Client: My nanobody covers a helix and a nearby loop on an FMN-binding domain-containing protein from Cetobacterium.

The target is: MKKILIFSFLISTLTFSSESIGVGKDDKYGYEIKLKLEKDSNGKIKNIEILEDNTKKSISRKALPKLIAEAKIKNSADIDSIAGATYTSDVFKKALKAALENTK

The starting binder is: EVQLVESGGGLVQAGGSLRLSCAASGSDSDLIVSRWYRQAPGKQRELVASITFLGSTDYVDSVKGRFTISRDNAENTLYLQMNSLKPEDTAVYYCWDLYYGDGIREYWGQGTQVTVSS

Modelled complex:
Amino acid sequence: MKKILIFSFLISTLTFSSESIGVGKDDKYGYEIKLKLEKDSNGKIKNIEILEDNTKKSISRKALPKLIAEAKIKNSADIDSIAGATYTSDVFKKALKAALENTK
Amino acid sequence: EVQLVESGGGLVQAGGSLRLSCAASGSDSDLIVSRWYRQAPGKQRELVASITFLGSTDYVDSVKGRFTISRDNAENTLYLQMNSLKPEDTAVYYCWDLYYGDGIREYWGQGTQVTVSS
Repeated sequence: MKKILIFSFLISTLTFSSESIGVGKDDKYGYEIKLKLEKDSNGKIKNIEILEDNTKKSISRKALPKLIAEAKIKNSADIDSIAGATYTSDVFKKALKAALENTK
Repeated sequence: EVQLVESGGGLVQAGGSLRLSCAASGSDSDLIVSRWYRQAPGKQRELVASITFLGSTDYVDSVKGRFTISRDNAENTLYLQMNSLKPEDTAVYYCWDLYYGDGIREYWGQGTQVTVSS
């Protein structure tokens, strides 16, 4: 009786994600945000890491987490600003738009 | 410290509706995002719906068009309206909030059972 050897080839599906850097600046005050964007293999925003932020920290500490959550849900830089954090919001949106354009 | 308490679960026939509530004890001024999760018997906990501070929402495909997440910021209460319920919606439902305070902190409710009979 021949034993049938079943060779199971484990095909590892590699999940590819992309990373890019975006820098946003305002025109008036020299505020700048630099962020790292990670997208999953479906093109969805997976992670946004703030690398540099020279905006007002008392404002940006509260605003940036909310902006990041909004961008992830909308999968877009075209998001509403946070009331009371207009410059942080604008600079963040510019930085994210730049990062999105860099990753295709 | 934030505490989350779910209510509104129960037994319902297929095609029926339930509205889940999650009351938060604490300020929502630092709220980042709220979510509903569910865990069916023998399965891992899965995300059902999310709502951001600004009111943007997202849903898992299996509940789109049937479930609606909303939040009443004045009452500090998160809701899940569940319509056209199916037996596969049977699970323990958990609310989850993410807050900014002294750091970013997540909070979980204790869960409420939803059982959908055929």

Consultant: That surface mixes charged and hydrophobic side chains. The structures and binding effects here are all predictions, with nothing measured. Numbering is sequential along each chain, without an antibody scheme.

Client: In the binder's CDR3, Tyr100 hydrogen-bonds to target Arg61 and rests against it and Lys62. Is Y100P predicted to bind more strongly than the starting baseline?

Consultant: No, it appears to bind far more weakly, with no reliable placement on the target. Losing that hydrogen bond may be costly in this setting.

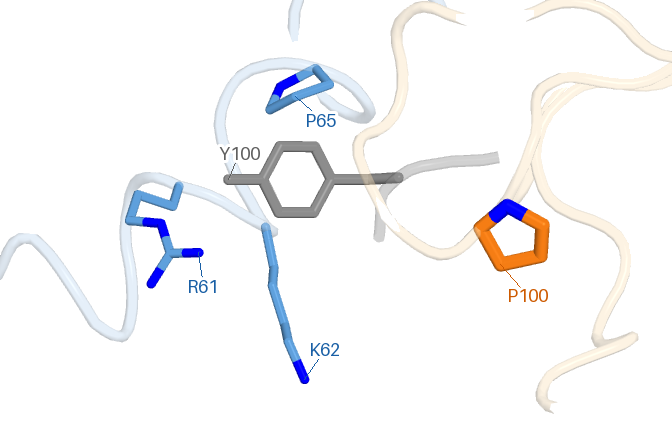
Y100P overlaid on the baseline pose near Arg61, Lys62 and Pro65, with the old side chain gray, the new orange and target residues blue. The close-ups each come from a single predicted structure, whose polar contacts are dashed; the text follows the consensus of the predictions, so the two can differ.

Client: Binder Leu54, in CDR2, lies against target Glu70, Asp80 and Ile82. Hypothetically, would L54I make binding worse or better?

Consultant: Much worse, by prediction, and the pose becomes uncertain. Isoleucine is similarly hydrophobic but branches nearer the backbone, so shape probably matters here.

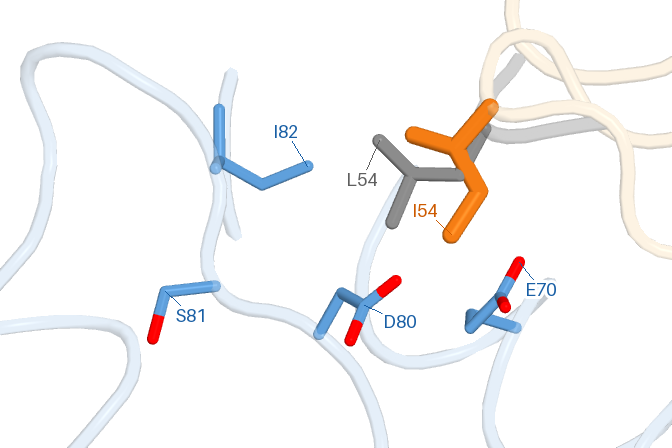
L54I overlaid on the baseline pose near Glu70, Asp80 and Ile82.

Client: Our CDR2 Ser50 only grazes target Ile73. Does S50N lose affinity?

Consultant: Yes, predicted affinity falls sharply, and no dependable complex emerges. Such a faint contact hardly explains that, though asparagine may be too large.

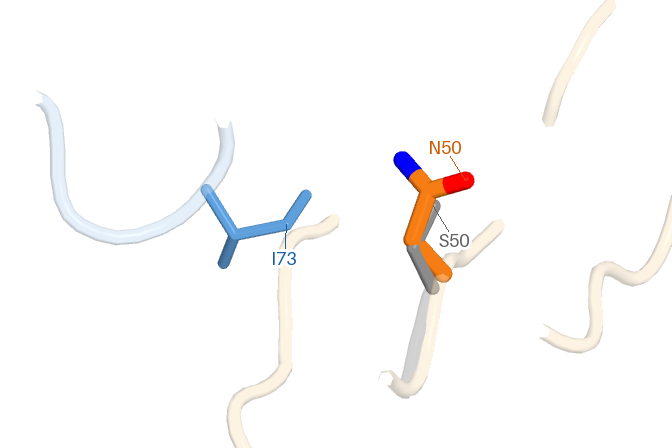
S50N beside Ile73.

Client: Our Thr52, also in CDR2, hydrogen-bonds to target Glu70 and leans on Ile73. Is T52I expected to bind more strongly?

Consultant: No, far more weakly, without a convincing pose. Isoleucine keeps the branching but lacks a hydroxyl, likely leaving the glutamate short of a partner.

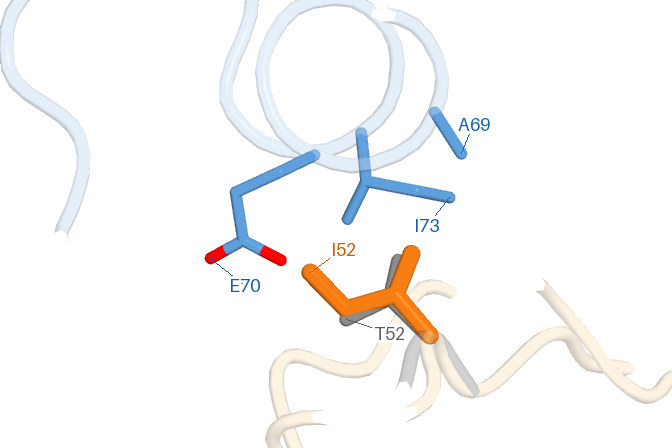
T52I overlaid on the baseline pose near Ala69, Glu70 and Ile73.

Client: In CDR1, our Ile32 sits on target Pro65. Would I32R be worse or better?

Consultant: Far worse in the model, with no trustworthy placement. Arginine presumably suits the nonpolar ring poorly and brings positive charge near target Lys66.

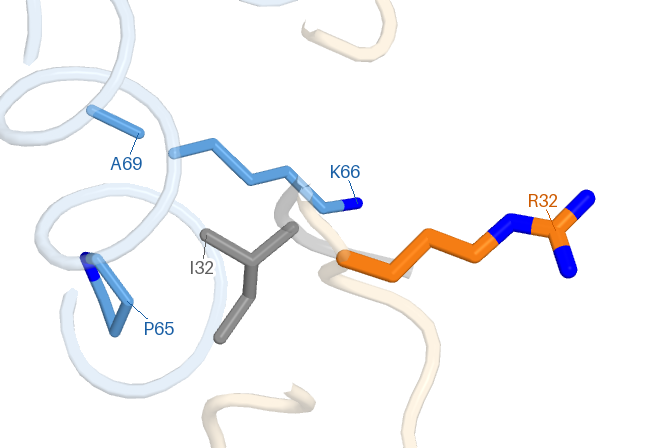
I32R overlaid on the baseline pose near Pro65, Lys66 and Ala69.

Client: Back to our Tyr100, against target Arg61 and Lys62. Does Y100N lose affinity?

Consultant: Yes, a loss is predicted. Asn100 hydrogen-bonds to Arg61's backbone and touches Pro65, while binder Ser56 gains contact with Ile73. These apparently fail to make up for tyrosine's contacts, including the one with Lys62.

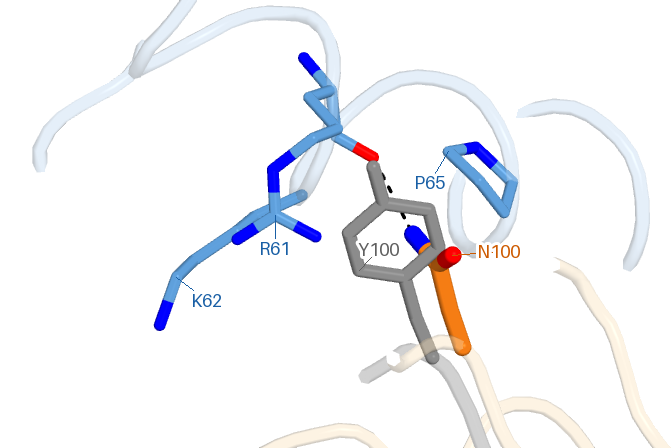
Y100N beside Arg61, Lys62 and Pro65.

Client: Our CDR2 Ser56 hydrogen-bonds to target Glu70 and touches Lys74. Is S56Y predicted to bind more strongly?

Consultant: No, it appears far weaker, and its position is unresolved. Tyrosine's hydroxyl sits much farther out, probably too far to reproduce serine's bond.

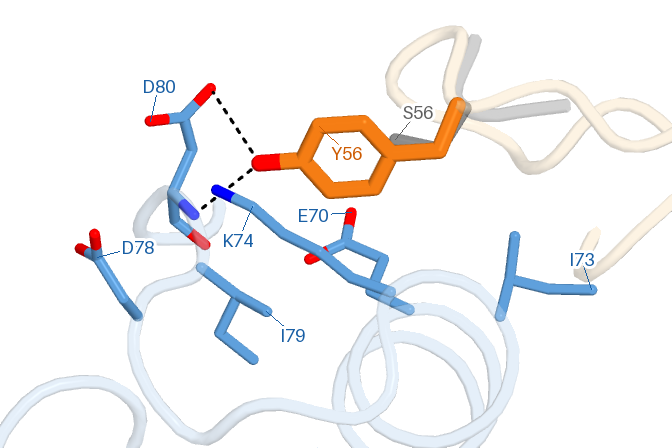
S56Y beside Glu70, Ile73, Lys74 and Asp80.

Client: In our CDR2, Phe53 rests on target Lys66, and Asp58 on Ile73. Would F53E with D58N be worse or better?

Consultant: Much worse, as computed, with no credible pose. Glutamate could pair with lysine but gives up the ring's broad nonpolar surface. Either substitution could be responsible.

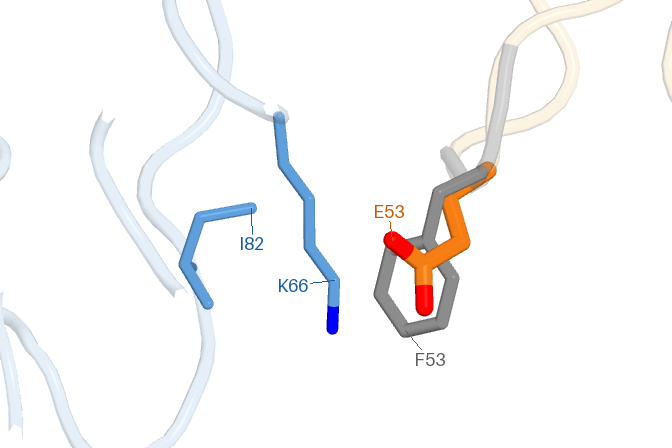
F53E overlaid on the baseline pose near Lys66 and Ile82.

Client: Take L54N with Y100W, replacing our leucine on target Glu70, Asp80 and Ile82, and our tyrosine on Arg61 and Lys62. Does this design lose affinity?

Consultant: Yes, heavily by prediction, and the complex is uncertain. Asparagine may be too polar for Ile82, or tryptophan too bulky; their effects cannot be separated.

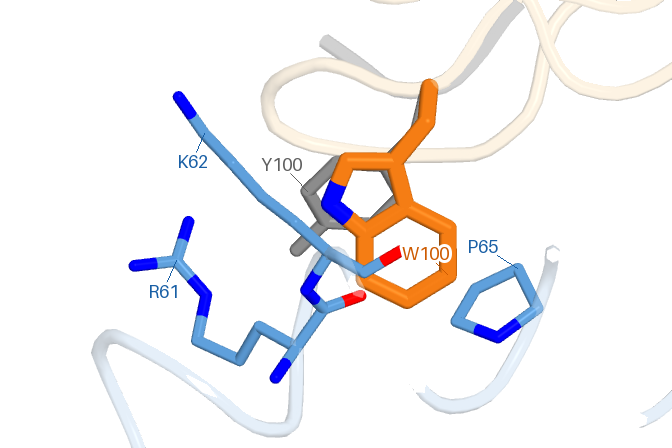
Y100W overlaid on the baseline pose near Arg61, Lys62 and Pro65.

Client: Our CDR1 Val33 just brushes target Ala69. Is V33I with L54P, again replacing the leucine on Glu70, Asp80 and Ile82, expected to bind more strongly?

Consultant: No, far more weakly, with no reliable pose. Proline shortens the side chain and constrains CDR2. Every design replacing Leu54 fares badly, making L54P suspect, though V33I is not cleared.

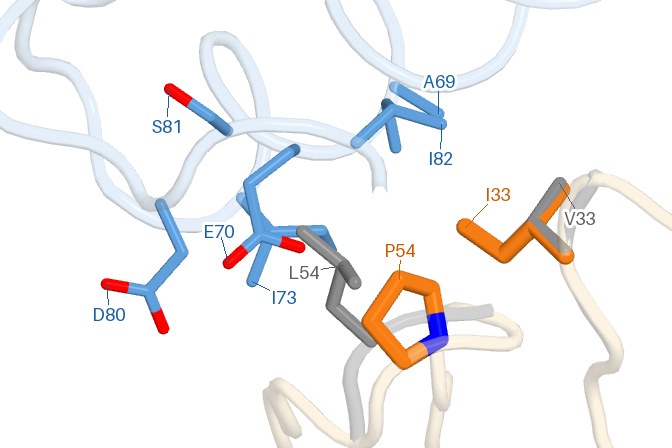
L54P and V33I overlaid on the baseline pose near Ala69, Glu70, Asp80 and Ile82.

Client: In CDR1, our Ser29 makes a backbone hydrogen bond with target Lys66, which our Leu31 scarcely reaches. Would S29G with L31F be worse or better?

Consultant: Better, by prediction, so this becomes the baseline. Gly29 has no persistent target contact, and Phe31 still only skims Lys66. The contacts don't explain the gain; CDR1 may settle differently, but neither substitution can be credited alone.

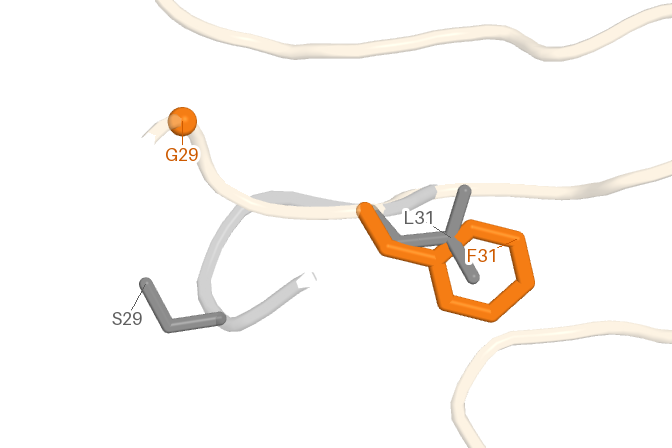
S29G and L31F, with no target residue close enough to draw.

Client: Our Val33 now rests against target Ala69. Does V33L lose affinity?

Consultant: No, it gains predicted affinity and joins the baseline. Leu33 makes no lasting target contact, so the benefit may be indirect, perhaps through packing within the nanobody.

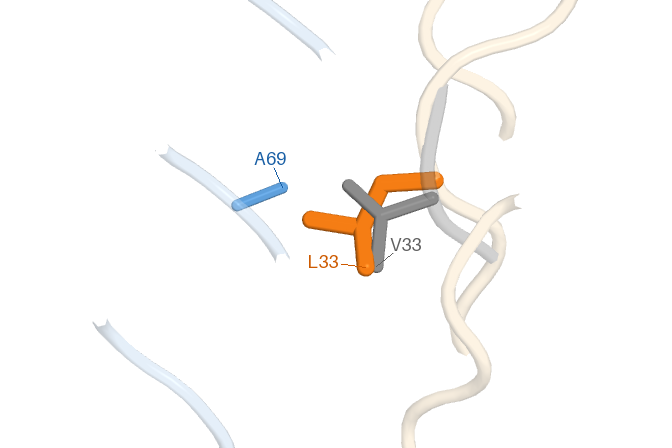
V33L with Ala69.

Client: Our CDR1 Asp30 lies against target Lys62 and forms a salt bridge with it. Is D30Y predicted to bind more strongly?

Consultant: No, it appears weaker. Tyr30 touches Lys62 and hydrogen-bonds to it, but binder Ile32 loses a contact with Lys66. A neutral side chain is probably a poor replacement for the charge pair.

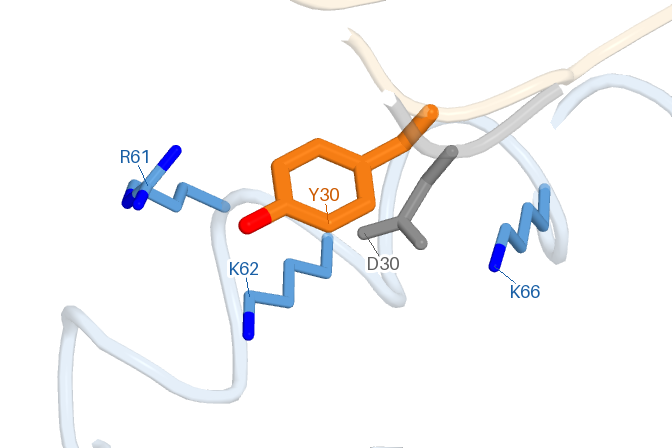
D30Y beside Arg61, Lys62 and Lys66.

Client: Consider D30W with S56E, where our aspartate pairs with target Lys62 and our serine bonds to Glu70. Worse or better?

Consultant: Far worse in the prediction, with no dependable placement. Tryptophan cannot form the salt bridge, and glutamate may repel Glu70. Either or both could be at fault.

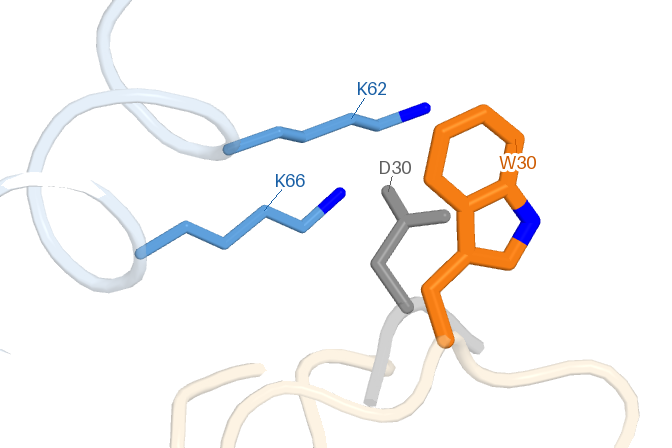
D30W overlaid on the baseline pose near Lys62 and Lys66.

Client: In the present baseline, our Tyr100 lies against target Arg61 and Lys62 without a hydrogen bond. Does Y100P lose affinity here?

Consultant: No, it gains predicted affinity and is carried forward. Pro100 touches Lys62, and the backbone of binder Gly101 now hydrogen-bonds to Arg61. This substitution fares far worse in the starting design, so context matters. With CDR1 altered, tyrosine may have less to lose, and proline may orient the neighboring backbone usefully.

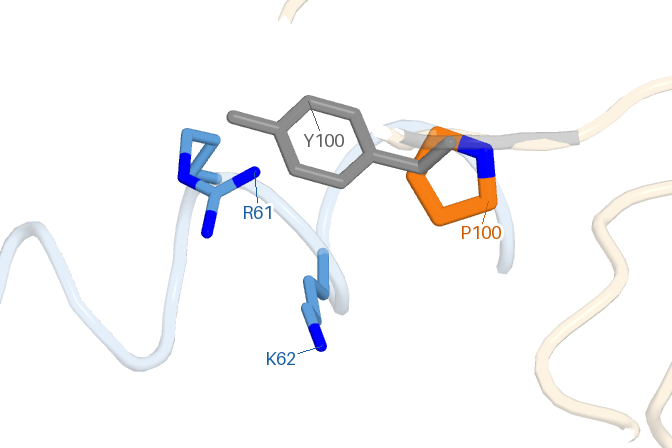
Y100P beside Arg61 and Lys62.

Client: Our Phe53 now lies against both target Lys66 and Ile82. Is F53G expected to bind more strongly?

Consultant: No, far more weakly. Gly53 keeps no stable target contact. The ring likely joins the target's helix and loop through nonpolar packing, which glycine cannot supply.

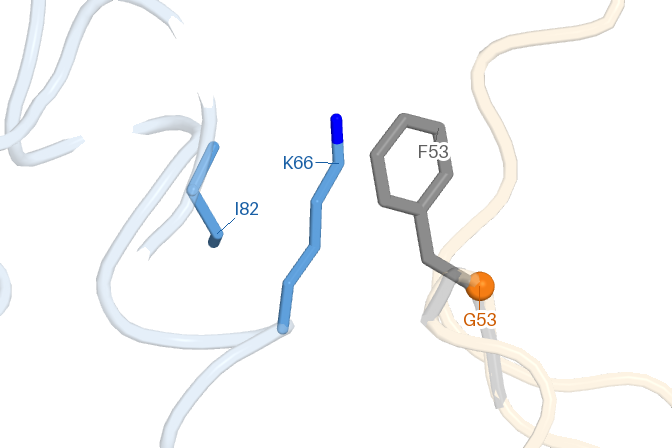
F53G beside Lys66 and Ile82.

Client: Which design comes out best overall?

Consultant: The one carrying S29G, L31F, V33L and Y100P. It is predicted to bind far better than the start, with a confidently modelled interface.

Its sequence is: EVQLVESGGGLVQAGGSLRLSCAASGSDGDFILSRWYRQAPGKQRELVASITFLGSTDYVDSVKGRFTISRDNAENTLYLQMNSLKPEDTAVYYCWDLYPGDGIREYWGQGTQVTVSS

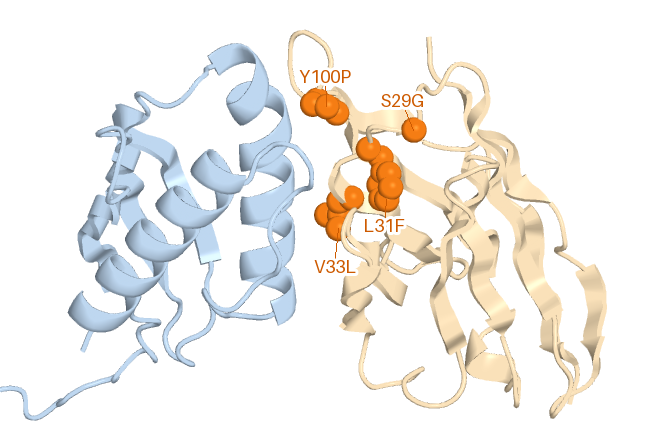
The final complex, target pale blue and binder pale orange, with side chains that differ from the start as orange spheres.

Client: What does this target want from a binder?

Consultant: The predictions favor keeping CDR2 intact. Binder Phe53 supplies a ring against target Lys66 and Ile82, and Leu54 a suitably shaped hydrophobic chain against Glu70, Asp80 and Ile82. Thr52 and Ser56 offer short hydroxyl side chains to Glu70. Asp58 touches Ile73, though its contribution is not isolated.

Along the helix, they favor a negative charge at binder position 30, pairing with target Lys62 and Lys66, and nonpolar side chains, Ile32 and Ile104, over Pro65. Gly29 with Phe31, and Leu33, seem to help indirectly. Pro100, with Gly101's backbone reaching Arg61, is favored only in that altered CDR1 setting.

They argue against enlarging binder Ser50 or Ser56, removing Thr52's hydroxyl or Phe53's ring, reshaping Leu54, neutralizing Asp30, or putting a positive charge at position 32.